Designing a Minibinder for a NIPSNAP Domain Protein

A phenylalanine in a surface loop marks this site on the target, a NIPSNAP domain-containing protein from Bacteroidota. The binder is a helical miniprotein of 79 residues. All structures and binding effects here are inferred by computation, not observed.

Target sequence: MFIERNVFYLKFGASRAAIQLWKDYLSAAHEFDDQIQARLLTDLSGTGYVLVLELTYPTYAELEPSRCRLTQLPSWREFYQKFIPLCERSERTLYKTEVAY

Starting binder: SVLAELRARAAKAKTAAGQLVARMLENFYRAGRAFPPGKRPKTVEELFDFGLIYLADLFDPDSPVFLELKAGLDELRAQ

Computed backbone of the complex, before any changes:
């Protein structure tokens, strides 16, 4: 099991808008494909204006871009074009899950 | 300094919410990302104002969590 963690550093004042865009998209994506496992987080006591998207993948093969479940909806491009202007930068890191309880 | 004043108030905080908000604001001040460009707080009161803006951006104004965190912020202001 693998975790893709995307950390988005948002512009000042952009958290509510970014959260709503992601909530709407993730709801539609999960309705289309219920195998999508996503967690959306905002920092309470970090730097401020941090949005974290964690995706869970059962196998390493599912990390290939051609197999990405999150971006398979036609509305992905329109959503992402609205979201990206709210960001200053982002980081993407892959993790191997060693244990989960 | 702003950070010294915040830390002094944090040391007197009696609620968990006040302690959490103080940690949040220290991290905001150190990182400098929770302010408009060129608008780093010059007073602890300005820092509190930016903290409230962030909390209002995250939570609905009638949410129990917002009201608790705002009470923690108000505890820090009252000192």
């Amino acid at each position: 099991m693998f975790i893709e963690r995307n950390v988005f550093y948002l512009k000042f004042g952009a958290s509510r808008a970014a959260i709503q865009l992601w909530k709407d998209y993730l709801s539609a994506a999960h309705e289309f494909d219920d195998q999508i496992q996503a967690r959306l987080l905002t920092d309470l006591s970090g730097t401020g204006y941090v949005l974290v998207l964690e995706l869970t993948y059962p196998t390493y093969a599912e990390l290939e871009p051609s197999r990405c479940r999150l971006t398979q909806l036609p509305s992905w491009r329109e959503f992402y074009q609205k979201f990206i202007p709210l960001c200053e930068r982002s980081e993407r890191t892959l993790y191997k899950t060693e244990v989960a309880y | 300094s702003v950070l010294a004043e915040l830390r002094a108030r944090a040391a007197k905080a009696k609620t968990a919410a006040g302690q959490l908000v103080a940690r949040m604001l220290e991290n905001f001040y150190r990182a400098g990302r929770a302010f408009p460009p060129g608008k780093r707080p010059k007073t602890v009161e300005e820092l509190f104002d930016f903290g409230l803006i962030y909390l209002a951006d995250l939570f609905d104004p009638d949410s129990p969590v917002f009201l608790e965190l705002k009470a923690g912020l108000d505890e820090l202001r009252a000192q």

Each round changes the reference, meaning the best design so far, and is compared with it.

Round 1. Describe the predicted binding consequence of F50I. Prediction: A large decline. Binder Phe50, in helix 3, packs against target Phe12. Isoleucine keeps that contact, while binder Phe28 and Asp57 shift partners. The smaller, branched side chain may fit against the target's ring less well than another ring does.

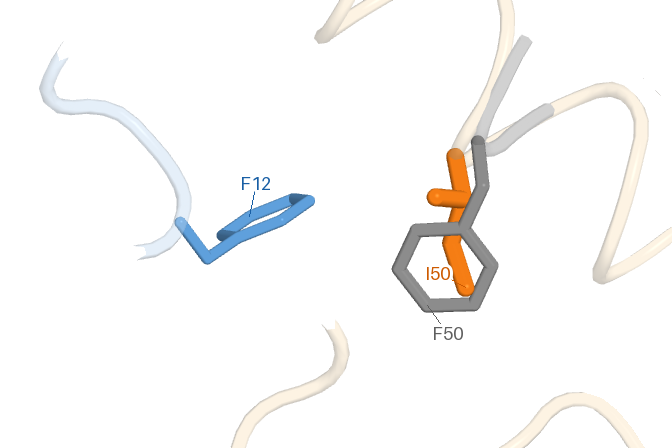
F50I beside target Phe12, with the old side chain in gray, the new one in orange and the target in blue. Only one of the repeated predictions is pictured each time, with dashes for its possible hydrogen bonds; the text counts only contacts that most of the models share.

Round 2. Do N27H, F35Q and Y54N together strengthen or weaken the modelled complex? Prediction: They weaken it greatly, leaving no reliable placement for the binder. In the reference, binder Asn27 in helix 2 hydrogen-bonds to the backbone of target Ser45, and loop residue Phe35 grazes target Phe12. Binder Tyr54, in helix 3, hydrogen-bonds to target Asp43 and packs against Gly48 and Tyr49. Asparagine probably cannot span those partners, but no single change can be blamed.

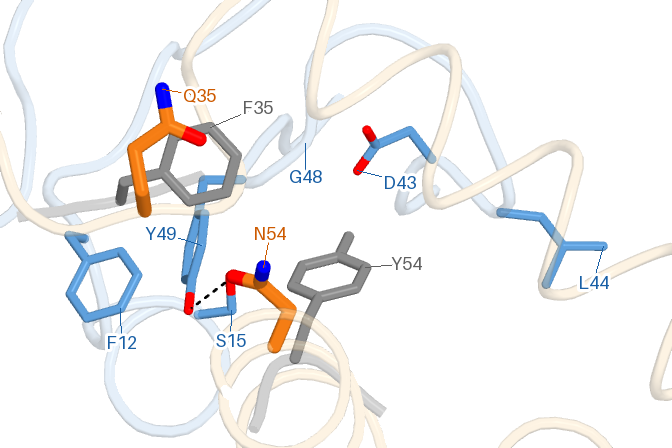
Y54N and F35Q with target Phe12, Asp43, Gly48 and Tyr49.

Round 3. True or false: R23E, F28Y and R33E would boost predicted affinity. Prediction: False; it falls sharply. Binder Arg33, in a loop, packs against target Tyr9 and Thr47, hydrogen-bonds to Thr47 and the backbones of Leu10, Gly48 and Tyr49, and forms a salt bridge with Glu88. Glutamate trades all this for a salt bridge with target Arg89. In binder helix 2, Glu23 gains a hydrogen bond to target Ser45, and position 28 moves from target Thr47 and Gly48 to Tyr49. The lost arginine network is the likeliest cause, though not isolated here.

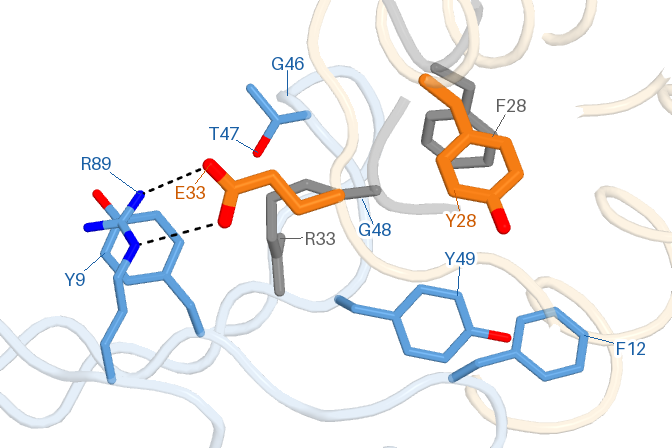
R33E and F28Y with target Tyr9, Thr47, Gly48, Tyr49 and Arg89.

Round 4. Describe the predicted effect of R33L on binding. Prediction: A steep decline, with no dependable docking. This time binder Arg33 changes alone. Leucine, like glutamate, has no side-chain hydrogen-bond donor or positive charge, suggesting that this spot needs both for the target's backbone carbonyls and Glu88.

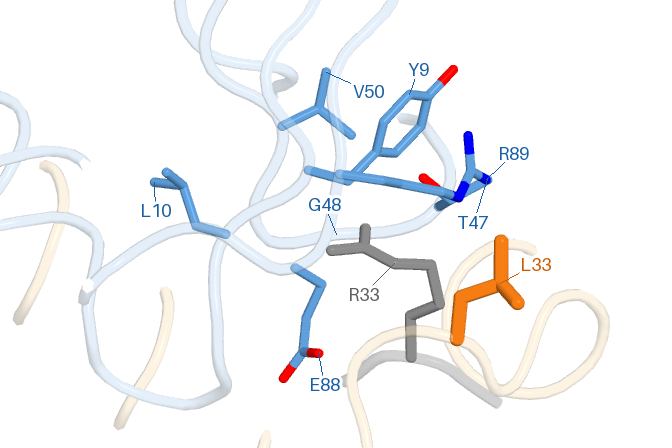
R33L with target Tyr9, Leu10, Thr47, Gly48 and Glu88.

Round 5. Do N27Q, Y54I and A56K strengthen or weaken the modelled complex? Prediction: They weaken it severely, and the binder's position becomes uncertain. Glutamine lengthens the binder amide that meets target Ser45, and isoleucine removes the hydroxyl that suits target Asp43. Lysine brings positive charge to helix 3, where binder Ala56 bonds through its backbone to target Arg16. Any of these could contribute.

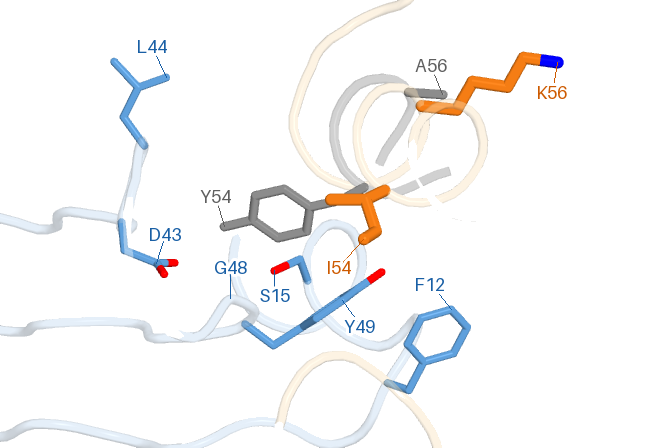
Y54I and A56K with target Ser15, Asp43, Gly48 and Tyr49.

Round 6. True or false: F59M would raise predicted affinity. Prediction: True, it goes up, and this variant becomes the reference. In the loop after binder helix 3, methionine keeps the backbone hydrogen bond to target Arg16 but gives up phenylalanine's packing against Leu44. Binder Met24 also loses contact with target Ser45, while binder Asp57 gains packing against target Gly13 and a hydrogen bond to Ser15. The flexible methionine may let Asp57 settle more closely.

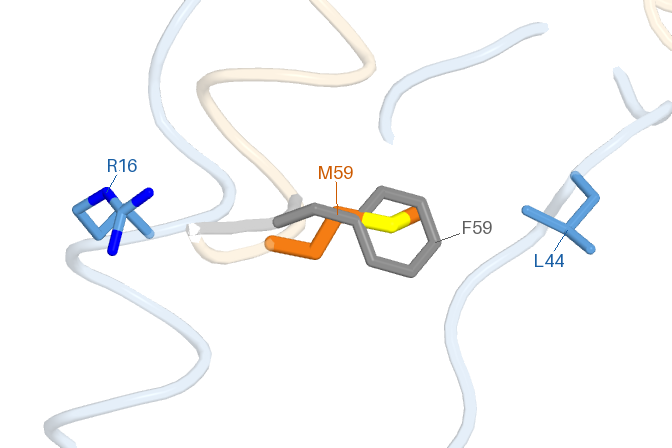
F59M with target Arg16 and Leu44.

Round 7. Sum up the predicted binding consequence of L58K. Prediction: Decline. Binder Leu58, in helix 3, packs against target Thr42. Lysine instead hydrogen-bonds to Thr42 and the backbone of Asp43. These bonds may not repay the loss of nonpolar packing and the cost of drawing a charge out of water.

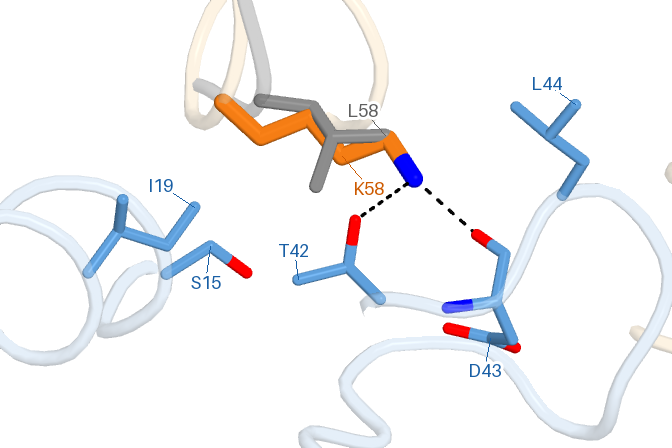
L58K with target Thr42, Asp43 and Leu44.

Round 8. Does A31G strengthen or weaken the modelled complex? Prediction: It weakens it. The methyl group of binder Ala31, in helix 2, rests against target Thr47, whereas glycine makes no lasting contact. Glycine may also loosen the helix just ahead of binder Arg33.

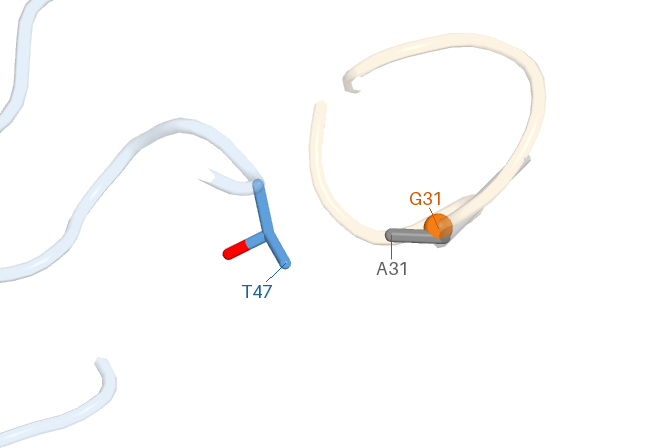
A31G beside target Thr47.

Round 9. True or false: D57Y would boost predicted affinity. Prediction: False; it drops steeply, and no convincing complex emerges. Binder Asp57, in helix 3, nestles against target Gly13, Ser15 and Arg16, hydrogen-bonding to Ser15 and to the backbones of Ser15 and Arg16. A small carboxylate suits the exposed backbone amides at the start of a target helix, and a bulky ring probably cannot take its place.

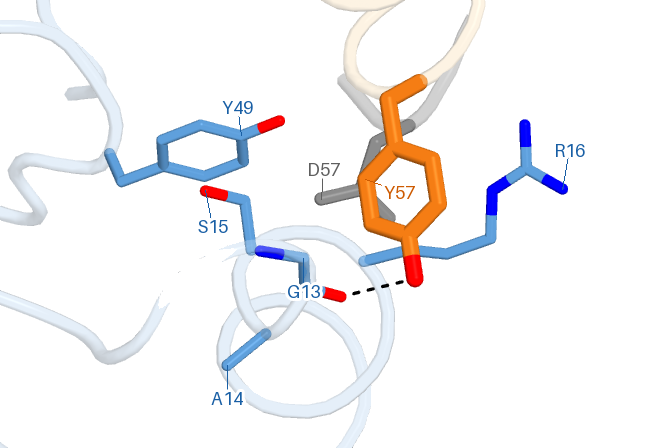
D57Y with target Gly13, Ala14, Ser15 and Arg16.

Round 10. Describe the predicted binding consequence of F35I, D57F and L58I together. Prediction: A large decline, without a trustworthy binding arrangement. The changes alter the binder's light touch on target Phe12, its hydrogen bonds to Ser15 and Arg16, and its packing against Thr42. Given round 9, another ring replacing binder Asp57 could be enough, though the isoleucines may contribute.

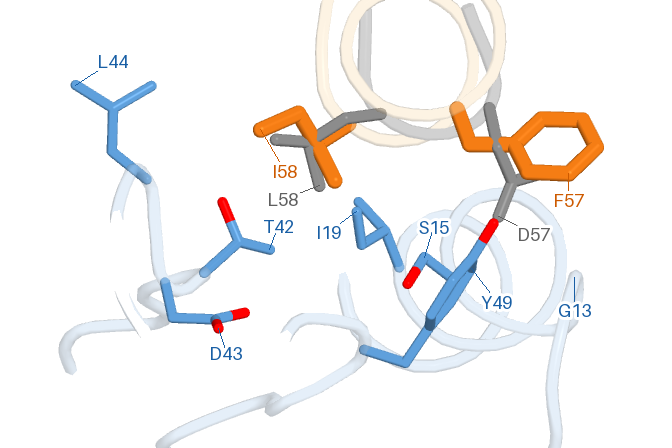
D57F and L58I with target Gly13, Ser15, Thr42 and Leu44.

Round 11. Does F50W strengthen or weaken the modelled complex? Prediction: It weakens it, though less than F50I did. The binder's tryptophan still packs against target Phe12, so the contacts alone do not explain the loss. Its larger ring may be a poorer match in shape.

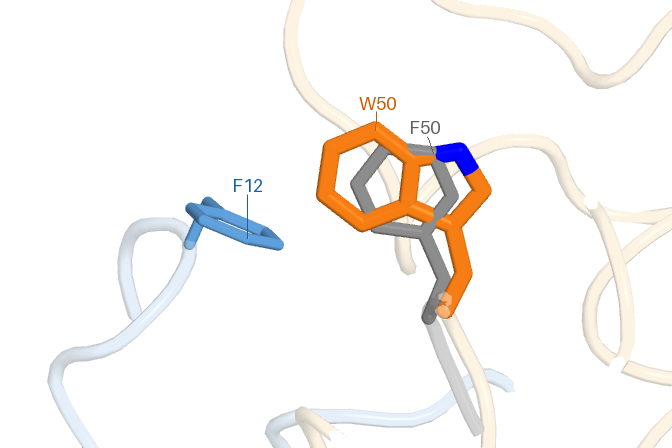
F50W beside target Phe12.

Round 12. True or false: F28W would raise predicted affinity. Prediction: False; it falls a long way. Binder Phe28 lies against target Thr47 and Gly48, while tryptophan contacts Thr47 and Tyr49. Binder Tyr54 and Asp57 gain hydrogen bonds to the target backbone, but Asp57 loses one to target Ser15, and binder Asp60 loses its salt bridge with target Arg16. The extra bulk seems to shift the wider interface.

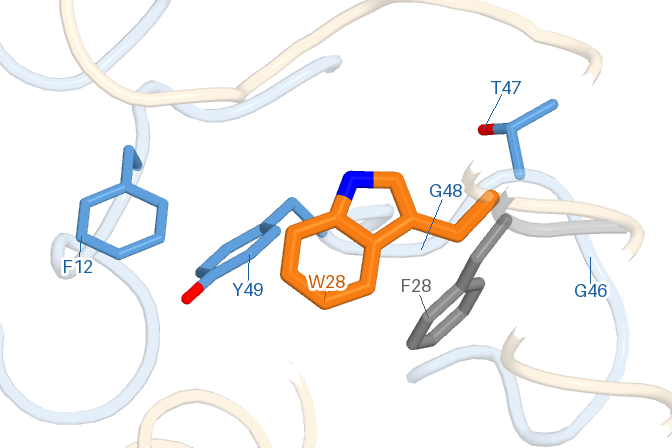
F28W with target Thr47, Gly48 and Tyr49.

Round 13. Describe the predicted effect of F28G, P36S and D57Y on binding. Prediction: A severe decline, with the binder's placement unresolved. Glycine removes the binder side chain lying over target Thr47 and Gly48, and serine replaces a loop proline that packs against target Phe12. D57Y was already damaging alone, so little can be learned about the other two.

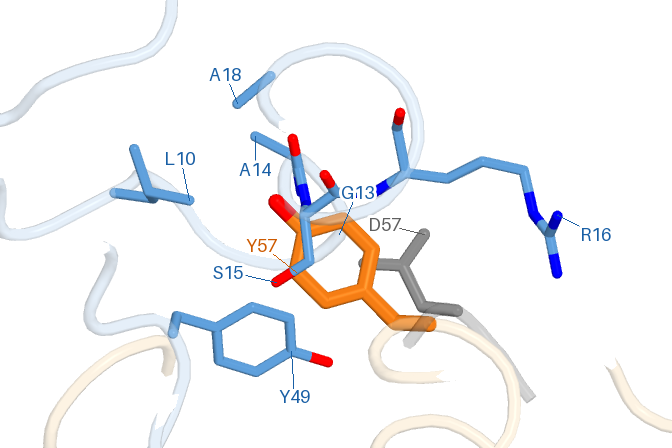
D57Y near target Gly13, Ser15 and Arg16, with the variant overlaid on the reference's pose.

Round 14. Does A78K strengthen or weaken the modelled complex? Prediction: It does neither to any clear degree, and the reference stays. Binder position 78, in helix 4, makes no steady contact with the target as either alanine or lysine, which probably explains the indifference.

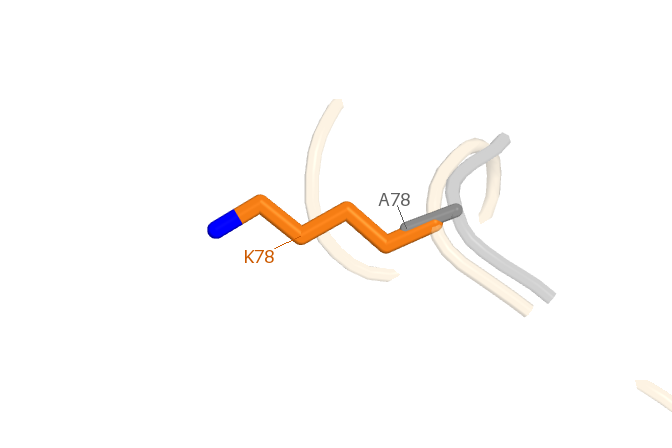
A78K, with no target residue near enough to be drawn.

Round 15. True or false: M59Y, D60E and V65D would boost predicted affinity. Prediction: False; it goes down. In the binder loop, Tyr59 keeps the backbone hydrogen bond to target Arg16, and Glu60 keeps the salt bridge. Position 65, in helix 4, stays off the interface, and binder Leu20 gains packing against target Leu44. These contacts do not account for the decline.

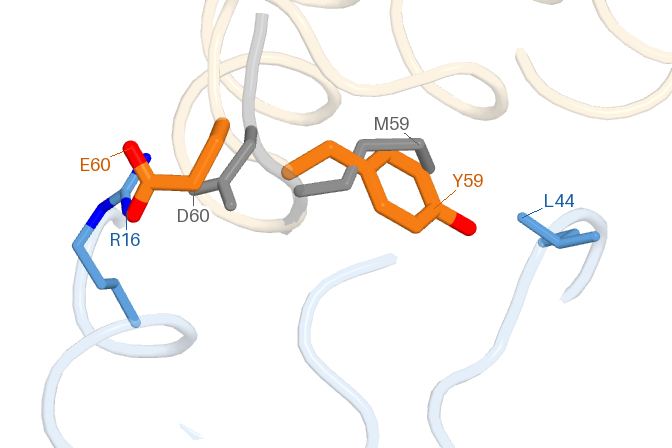
M59Y and D60E with target Arg16 and Leu44.

Round 16. Give the predicted binding consequence of L20I, F28M and A56E. Prediction: Improvement. This variant becomes the reference. In binder helix 2, Ile20 loses leucine's faint contact with target Leu44 and Ser45, and Met28 only brushes target Gly46, Thr47 and Gly48. Binder Glu56 keeps the backbone hydrogen bond to target Arg16, whose charge it may complement. Binder Ile53 now packs against target Phe12, and binder Tyr54 gains a hydrogen bond to the backbone of target Tyr49. Less bulk at position 28 may let helix 3 seat better, but the credit cannot be divided.

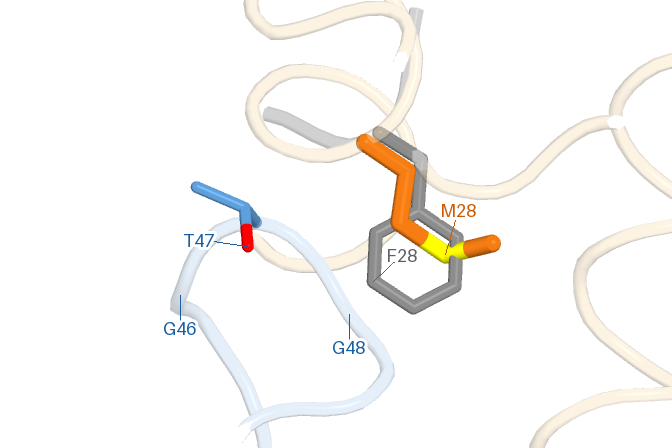
F28M with target Gly46, Thr47 and Gly48.

Round 17. Does F50H strengthen or weaken the modelled complex? Prediction: It weakens it. The binder's histidine only skims target Phe12, against which phenylalanine packs. A smaller, more polar ring probably covers this nonpolar partner less well.

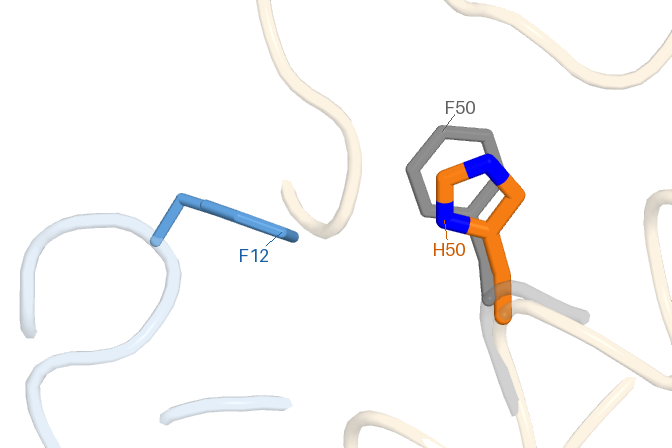
F50H beside target Phe12.

The best design overall comes from round 16 and carries L20I, F28M, A56E and F59M. It is predicted to bind better than the start, with a confidently modelled interface.

Final binder: SVLAELRARAAKAKTAAGQIVARMLENMYRAGRAFPPGKRPKTVEELFDFGLIYLEDLMDPDSPVFLELKAGLDELRAQ

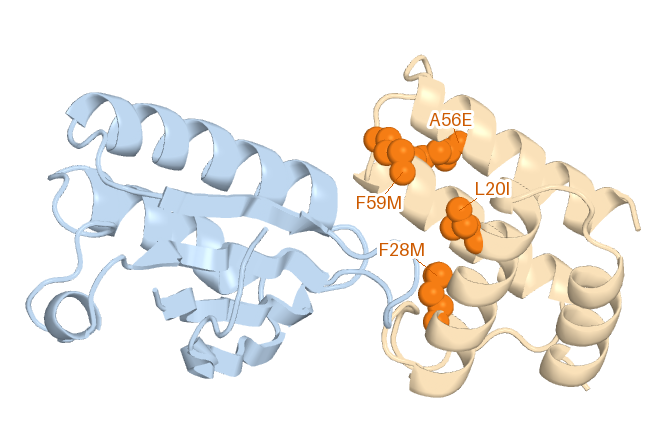
The final complex, with the target in pale blue, the binder in pale orange and side chains that differ from the start as orange spheres.

For this target, the predictions favor two polar anchors on the binder: arginine at 33, reaching target Glu88 and the nearby backbone, and aspartate at 57, against target Ser15 and Arg16. Around them, they favor phenylalanine at 50 against target Phe12, alanine at 31 against Thr47, leucine at 58 against Thr42, and methionine over phenylalanine at 59. Binder Asn27, Tyr54 and Asp60 make polar contacts worth keeping, and Met28 and Glu56 belong to the best combination, though none of these five is tested alone. The predictions argue against removing Arg33, placing a ring at 57, enlarging 28 to tryptophan, putting glycine at 31 or lysine at 58, and replacing Phe50 with isoleucine, tryptophan or histidine.